# Fitting a minibinder to a charged, helical surface

A protein surface rich in charged side chains poses an awkward chemical problem. Water already solvates those groups well, so a binder that covers them has to replace the interactions it takes away while also fitting the nonpolar patches between them. This site on a bacterial DUF2750 domain-containing protein was such a surface, with aspartates and glutamates spread among basic and aromatic residues.

Target sequence: MPELRQEYLDILEKREWSVSSYTDDGRVEIEWYSPAGEDFIICVGVEKFPDEVLDYSDSFDVDEHIAMWIETKQNGTHGVPGARQIVHDAEEIEKELDELAFELQEAERKLWLTGITAPSAR

Starting minibinder, 88 residues: RVIIEFLGPRRTKRGYLVLVFRYRDEDDPDDSLERSLVASDEQLDDEFRRQLAARLDQLAAAGEISEANVDRALAALDEAAEEARRRR

Co-folded model of the target and the binder:
């Protein structure tokens, strides 16, 4: 069962992401509390973790995330934030994903350039 | 033995340069993975170029990447760095 490199775990901790679980298919669940206090959870592969987070960040759609919250609010779900906070929350999530992805890539770059991440090590 | 290929540059949504490399097992061609090096425009400096060139030269000397792929990767970096300078 592969686990994340310590270099990546340190970055997650610094940015206040937690690892909630590892799955049987080689993925990891990580979560971050948004400004509205909601759990934002992503599930990505452990192998190539920095690339997986970058791809997730690149595909994240602020408008789609906003629409999801608006639908949840219209269905009467208790505790849904107001519209202004929903927009702010989605924007902060996008920003955090970009910053997390970049820091993970910086860590991988250092490992790669110094030869610590060897081709055979995957 | 692992063989490294440069697959090309790309840009993230925020404009970061991504240099994509494929690591392929010579004895099992279906067993491959991709790794990326990411840099912002501010990080595209002479030190980054020097570090990348030195590492790619080491890999080429070990027979793990072709000189053609080294040249392509450095050309992509140089083009991105020139674009970054023009934006100033």

Every structure and binding outcome here came from computation, and none was measured in an experiment. A script chose the mutations and made each variant from the best design so far, called the parent.

## The rim of the interface

The first variant changed arginine 14 to serine and arginine 55 to valine. Arg14, in a binder loop, had formed a salt bridge with target Asp98. Arg55, on the binder's first helix, had rested against target Trp112 and Leu113 and hydrogen-bonded to the Trp112 backbone. Predicted binding was about the same, so the parent stayed. Ser14 hydrogen-bonded to Asp98, Val55 kept both packing partners, and binder Lys13 gained a hydrogen bond to the backbone of target Ser57. The new contacts may have offset the lost ones.

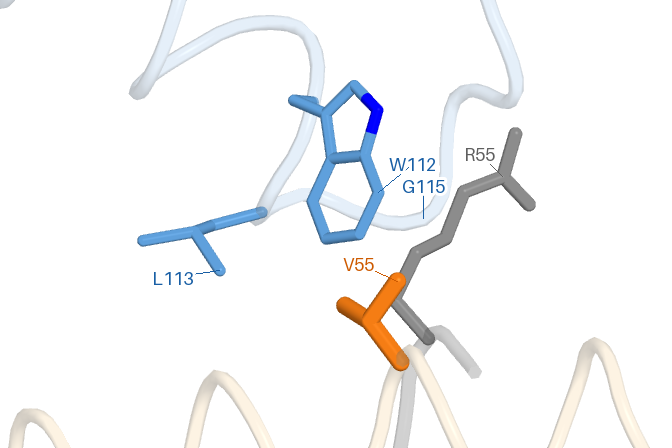
Arginine 55 to valine near target Trp112, Leu113 and Gly115, with the old side chain gray, the new one orange and target residues blue. Dashes in these pictures mark polar contacts in a single prediction; the text follows the consensus of the predictions, so the two can differ.

Next came arginine 14 to lysine, again at the salt bridge with target Asp98, together with serine 36 to histidine. Ser36, on the binder's third strand, had only grazed target Asp51, Gln105 and Glu108. The pair made little difference to predicted binding and was not kept. Lys14 preserved the salt bridge and hydrogen-bonded to target Ser57 and Asp58, while His36 leaned on Asp51. Exposed polar contacts compete with water, which may be why adding them achieved so little.

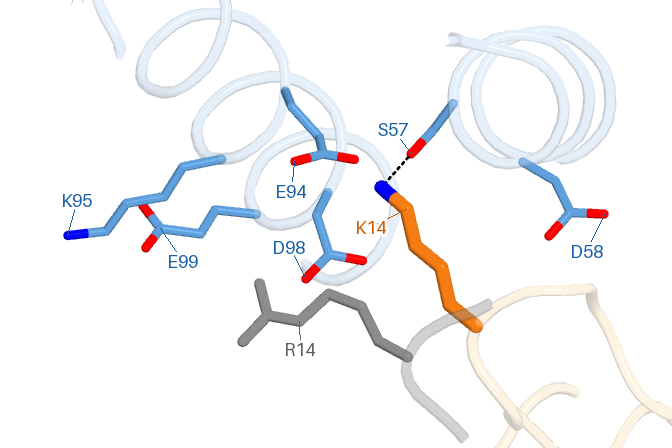
Arginine 14 to lysine, with target Ser57, Asp58, Glu94 and Asp98.

Leucine 33 to isoleucine and serine 40 to alanine altered a strand residue lying against target Lys48 and a loop residue against target Phe102. Modelled binding held level, and the parent remained. Both replacements kept the same partners, suggesting that neither contact depended on the exact side chain.

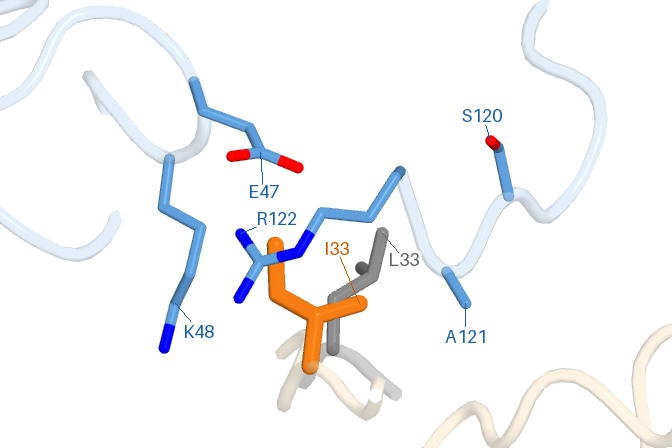
Leucine 33 to isoleucine, with target Glu47, Lys48 and Ser120 through Arg122.

## Around the target's Trp112 and tail

Leucine 59 to tyrosine was paired with glutamate 64 to lysine. Leu59, on the binder's first helix, had touched target Trp112, whereas the loop residue Glu64 had no lasting partner on the target. This variant was predicted to diminish binding and was dropped. It could not be placed reliably on the target, so no contacts explain the loss, though a bulkier side chain beside Trp112 is one possible cause.

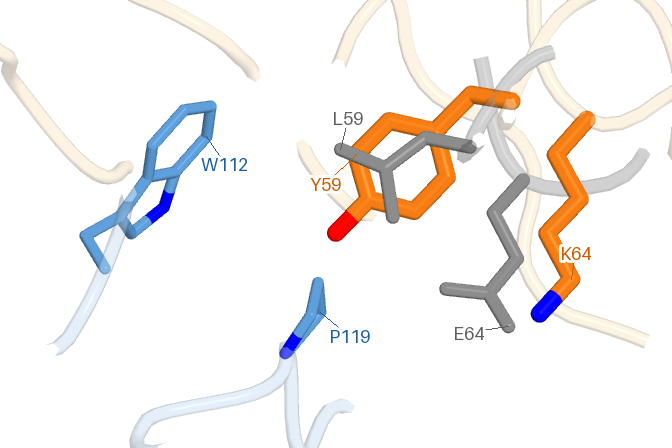
Leucine 59 to tyrosine and glutamate 64 to lysine, with target Trp112 and Pro119.

Arginine 35 to methionine came alone. From the third strand, the arginine had made a salt bridge with target Glu108, and had both touched target Arg122 and hydrogen-bonded to its backbone. Binding was predicted to be essentially unchanged, and Arg35 stayed. Methionine lay against target Glu108 and Trp112, so either that packing compensated or the salt bridge had been worth little.

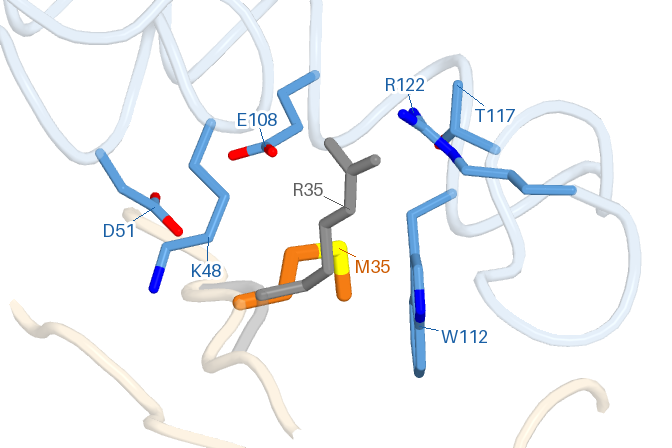
Arginine 35 to methionine, with target Lys48, Glu108, Trp112 and Arg122.

Another variant combined tyrosine 23 to methionine with leucine 33 to aspartate. Tyr23, on the second strand, had hydrogen-bonded to target Trp112 and touched target Pro119, while Leu33 had met target Lys48. The prediction scarcely moved, and neither mutation was kept. Met23 settled against Trp112. Asp33 formed a salt bridge with Lys48 but also sat near target Glu47, so attraction and repulsion may have cancelled.

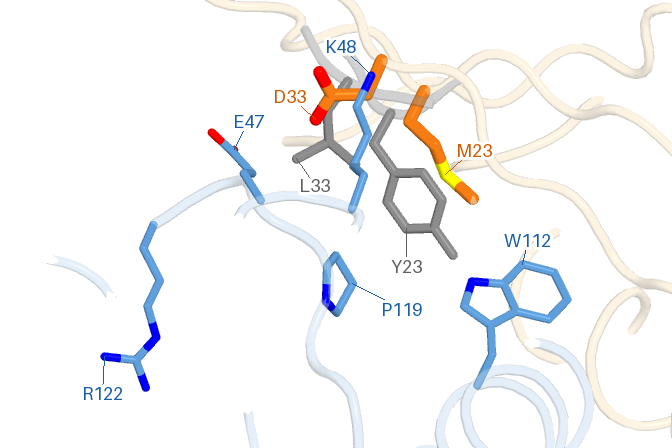
Tyrosine 23 to methionine and leucine 33 to aspartate, with target Glu47, Lys48, Trp112 and Pro119.

## Along the target helix from Asp98 to Leu113

Leucine 33 to valine shortened the side chain facing target Lys48, and alanine 39 to phenylalanine enlarged a third-strand residue that had made no consistent target contact. Together they were predicted to boost binding, and the variant became the parent. Val33 touched target Lys48 and Ala121, and Phe39 lay against target Arg109. Elsewhere, binder Tyr23 reached target Ser120, and binder Gln43 lost contact with target Phe102. An aromatic ring can pack well against arginine's flat charged group or its carbon chain, a plausible source of the gain, although neither mutation was tested alone.

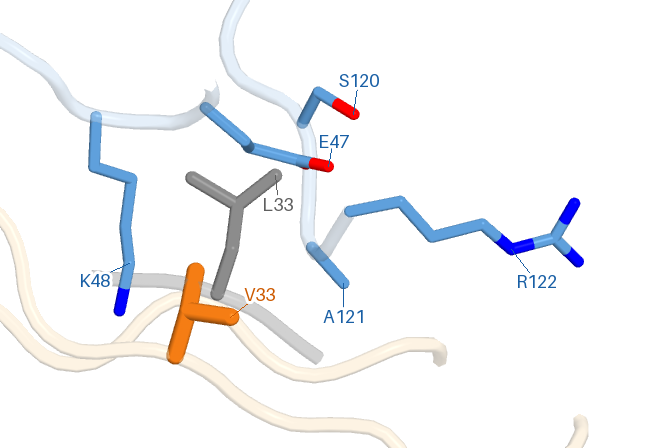
Leucine 33 to valine, with target Glu47, Lys48, Ser120 and Ala121.

On that parent came arginine 14 to serine and tyrosine 16 to histidine. Arg14 had paired with the charge of target Asp98, and Tyr16, on the second strand, had hydrogen-bonded to the same aspartate while touching target Phe102. The result was a large predicted boost in binding, and both mutations were carried forward. Ser14 now hydrogen-bonded to Asp98, His16 kept a ring against Phe102, and binder Lys13 packed against target Asp58. The smaller pair may have let this region seat more comfortably. Ser14 had appeared earlier without benefit, which hints at the histidine or the combination without isolating either.

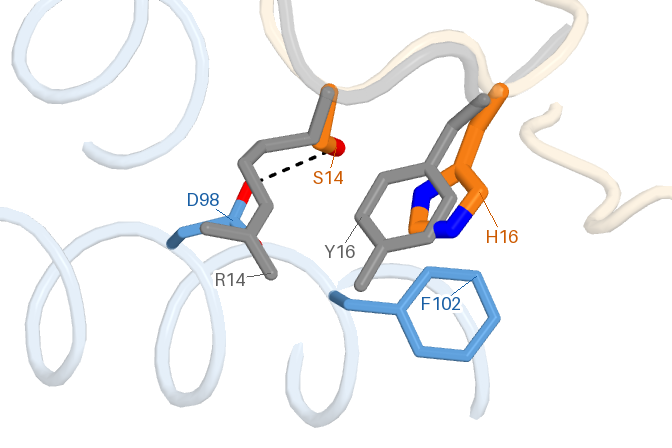
Tyrosine 16 to histidine and arginine 14 to serine, with target Asp98 and Phe102.

Valine 38 to aspartate was tried with leucine 52 to tyrosine. Val38, on the third strand, had nestled against target Phe102 and Gln105, its backbone hydrogen-bonded to target Arg109. Leu52, on the first helix, had touched target Trp112 and Leu113. Predicted binding diminished sharply, and the variant was discarded. No dependable model of the complex emerged. Burying a charge beside Phe102 or crowding Trp112 could each have been responsible.

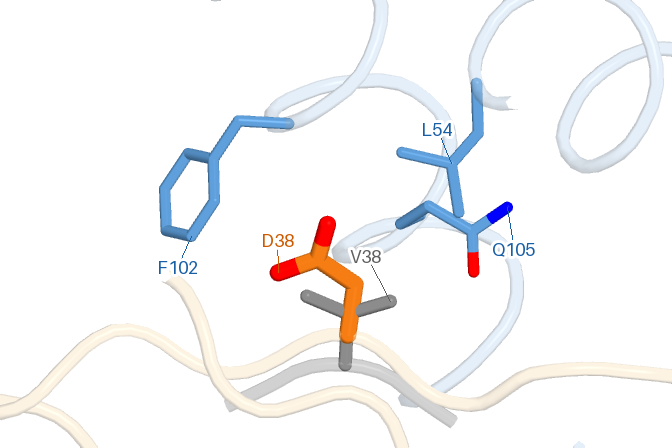
Valine 38 to aspartate, with target Leu54, Phe102 and Gln105.

Arginine 35 to tyrosine and leucine 37 to glutamate both fell on the third strand. In this parent, Arg35 had touched target Lys48 and paired with target Glu108, while Leu37 had rested on target Arg109 and Trp112. The mutations were predicted to diminish binding and were set aside. Tyr35 met target Lys48 and Pro119, and Glu37 still touched Trp112 but brought its negative charge close to Glu108. Binder Leu52 also lost target Leu113, and binder Leu59 lost Trp112. Adding an acid while removing a nearby positive charge probably loosened this patch.

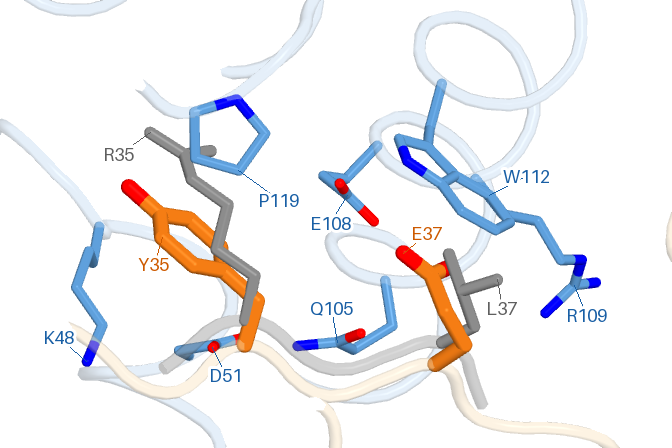
Arginine 35 to tyrosine and leucine 37 to glutamate, with target Lys48, Glu108, Arg109, Trp112 and Pro119.

Arginine 10 to glutamine, on the first strand, accompanied arginine 35 to tryptophan. The two arginines had formed salt bridges with target Asp58 and Glu108, respectively. This pair was predicted to diminish binding greatly, so the parent stood. The binder's position became too uncertain to read contacts from. Since methionine had been tolerated at position 35, the loss of Arg10 or the bulk of tryptophan seemed likelier causes than the missing bridge to Glu108.

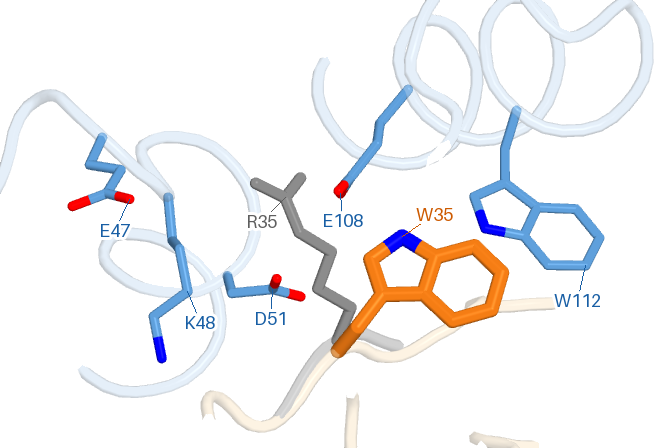
Arginine 35 to tryptophan, laid onto the parent's pose, with target Lys48, Asp51, Glu108 and Trp112.

Leucine 56 to phenylalanine enlarged a binder helix residue that had only brushed target Trp112. Binding was predicted to diminish, and the leucine was retained. Phe56 did pack against Trp112, so the contacts alone do not explain the result. The ring may have been awkward to fit among the binder's own side chains.

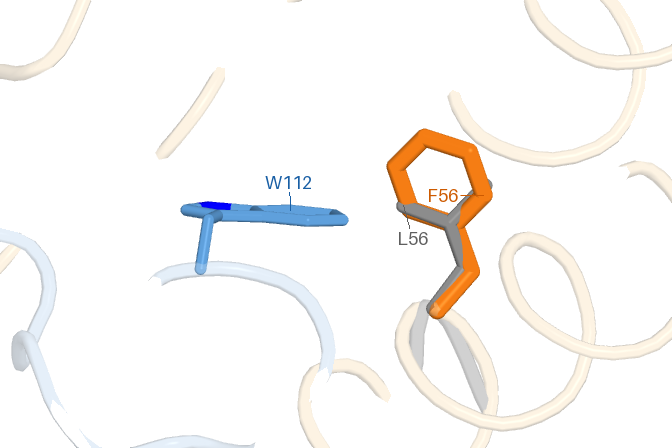
Leucine 56 to phenylalanine, with target Trp112.

Histidine 16 to valine replaced the ring that had rested on target Phe102. This single mutation was predicted to diminish binding severely and was not kept. The complex could not be modelled with confidence, but the result showed that position 16 mattered to the prediction. A short, branched valine probably could not reproduce histidine's reach, flat face or polarity.

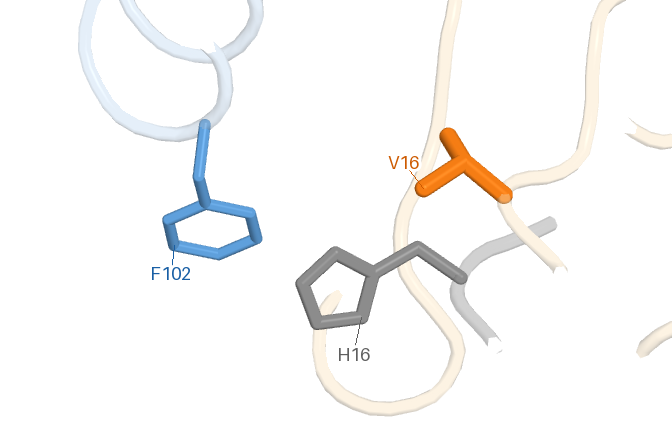
Histidine 16 to valine, with target Phe102.

Histidine 16 to phenylalanine then came with phenylalanine 39 to aspartate, changing the partners of target Phe102 and Arg109. Computed binding was greatly diminished, leaving the parent in place. Phe16 still touched Phe102, Asp39 made a salt bridge with Arg109, and binder Tyr23 gained packing against target Trp112. However, binder Val38 lost its backbone hydrogen bond to Arg109, and binder Lys13 no longer packed against target Glu94. The salt bridge may have been a poor exchange for aromatic packing, or position 16 may have needed a polar ring.

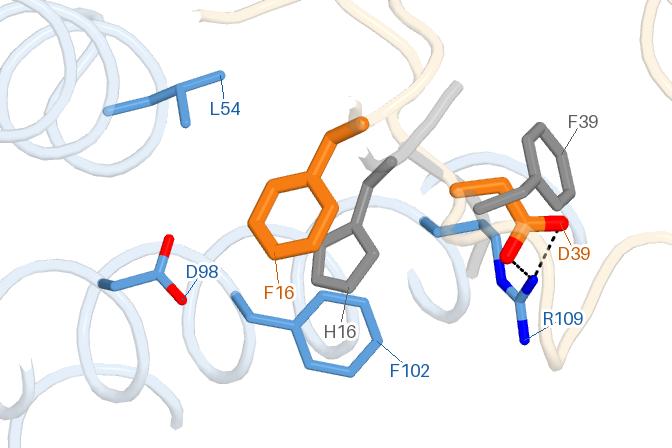
Histidine 16 to phenylalanine and phenylalanine 39 to aspartate, with target Leu54, Asp98, Phe102 and Arg109.

## The third strand and its neighbors

Arginine 35 to proline was combined with leucine 59 to glutamine. Arg35 had contacted target Lys48 and Glu108, and Leu59 had lain against target Trp112. The variant was predicted to diminish binding by a wide margin and was dropped. With no trustworthy structure, the reasons remain guesses: proline lacks a backbone NH and can disrupt a strand, while glutamine puts a polar group into a nonpolar contact.

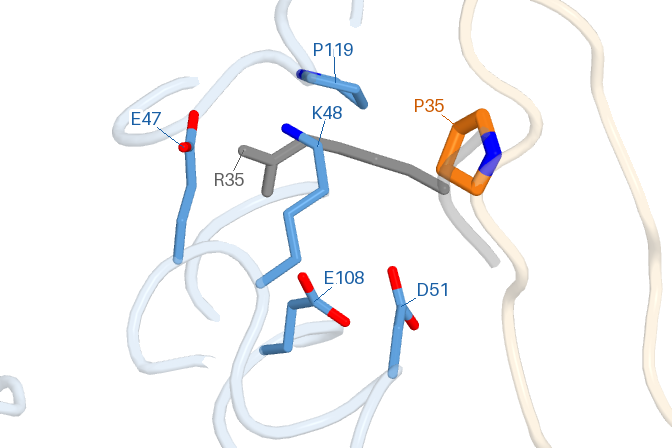
Arginine 35 to proline, with target Lys48, Asp51, Glu108 and Pro119.

Serine 36 to tyrosine changed a residue that, in this parent, had met the target through a hydrogen bond from its backbone to target Asp51. The mutation was predicted to boost binding strongly and gave the new parent. Tyr36 kept that bond, spread its ring across target Asp51, Leu54 and Asp55, and hydrogen-bonded to Asp55. Binder Thr12 also came into contact with Leu54. Tyrosine likely suited this mixed surface because its ring covered nonpolar atoms while its hydroxyl could engage a carboxylate. The smaller histidine tried earlier had reached only Asp51.

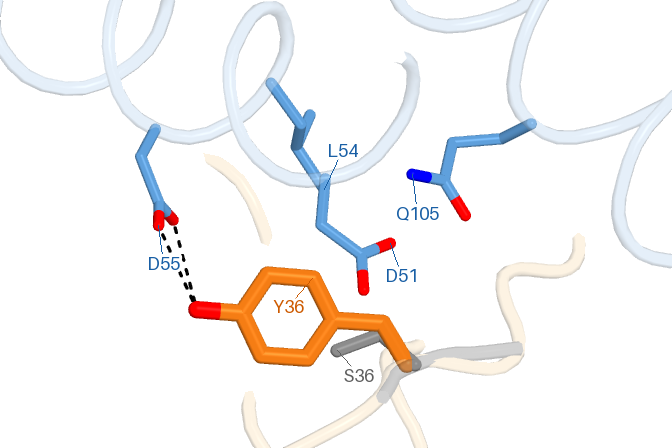
Serine 36 to tyrosine, with target Asp51, Leu54, Asp55 and Gln105.

Serine 40 to leucine and glutamate 64 to arginine altered two binder loops. Ser40 had sat against target Phe102, and Glu64 had skimmed target Pro119. Predicted binding diminished, and neither mutation was adopted. Leu40 still touched Phe102, Arg64 found no stable partner, and binder Lys13 lost its packing against target Glu94. These contacts gave no clear cause. Both variants with a positive charge at position 64 had lost ground, but each carried another mutation.

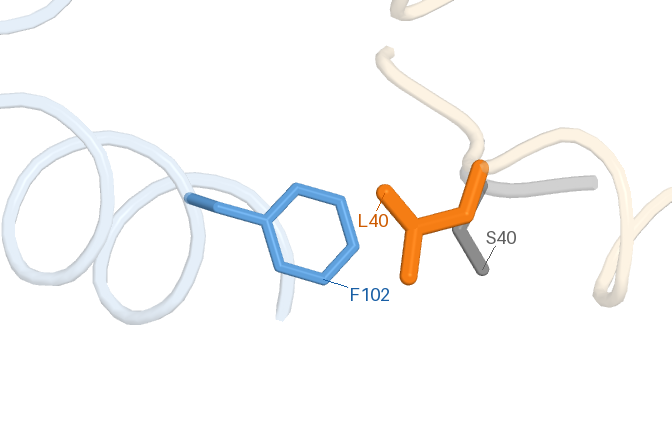
Serine 40 to leucine, with target Phe102.

Arginine 35 to alanine removed most of the side chain that had touched target Lys48 and paired with target Glu108. Binding was predicted to stay about level, and the parent was retained. Ala35 made only glancing contact with target Lys48 and Asp51. Binder Asp31 lost its salt bridge with target Arg122, and binder Leu52 lost contact with target Trp112. Together with the methionine result, this suggested that the bridge to Glu108 contributed little.

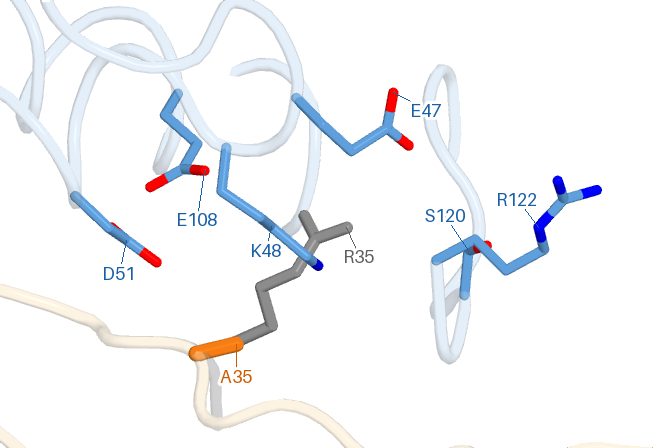
Arginine 35 to alanine, with target Lys48, Asp51, Glu108 and Arg122.

## The interface as a whole

The best design was the parent that emerged from serine 36 to tyrosine, which also carried arginine 14 to serine, tyrosine 16 to histidine, leucine 33 to valine and alanine 39 to phenylalanine. It was predicted to bind far better than the starting design, and its interface was modelled with confidence.

Final sequence: RVIIEFLGPRRTKSGHLVLVFRYRDEDDPDDSVERYLVFSDEQLDDEFRRQLAARLDQLAAAGEISEANVDRALAALDEAAEEARRRR

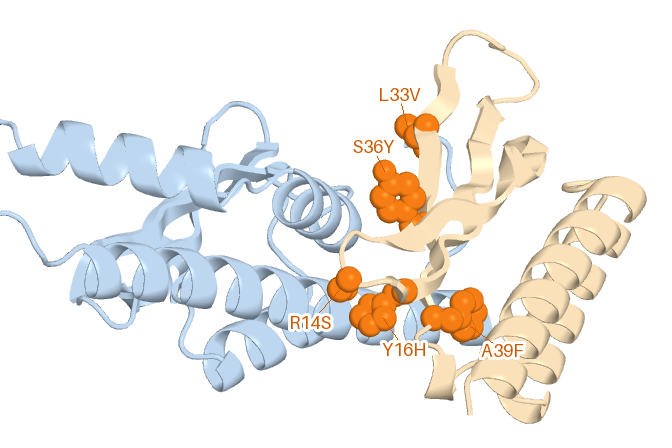
The final complex, with the target pale blue, the binder pale orange and side chains that differ from the start as orange spheres.

The predictions favored rings matched to their surroundings. The clearest cases were tyrosine at binder position 36, across target Asp51, Leu54 and Asp55, and histidine at 16, against target Phe102. Phenylalanine at 39, against target Arg109, and a small hydrogen-bonding serine at 14, beside target Asp98, each belonged to a favored pair of mutations.

The favored models also kept a nonpolar center, with binder Val38 on target Phe102 and binder Leu37, Phe48, Leu52 and Leu59 around target Trp112 and Leu113. At the edge, binder Arg10 and Lys13 offered positive charge to target Asp55, Asp58 and Glu94, although neither was tested alone. Binder position 33 was permissive, and position 35 tolerated methionine or alanine.

The predictions argued against valine at binder position 16 and phenylalanine at 56. Less directly, paired mutations warned against acids at 37, 38 and 39, larger or more polar replacements for the leucines at 52 and 59, and proline or a large aromatic ring at 35. Despite all the charge on this target, they favored well-fitted packing with a suitably placed hydrogen bond over additional salt bridges.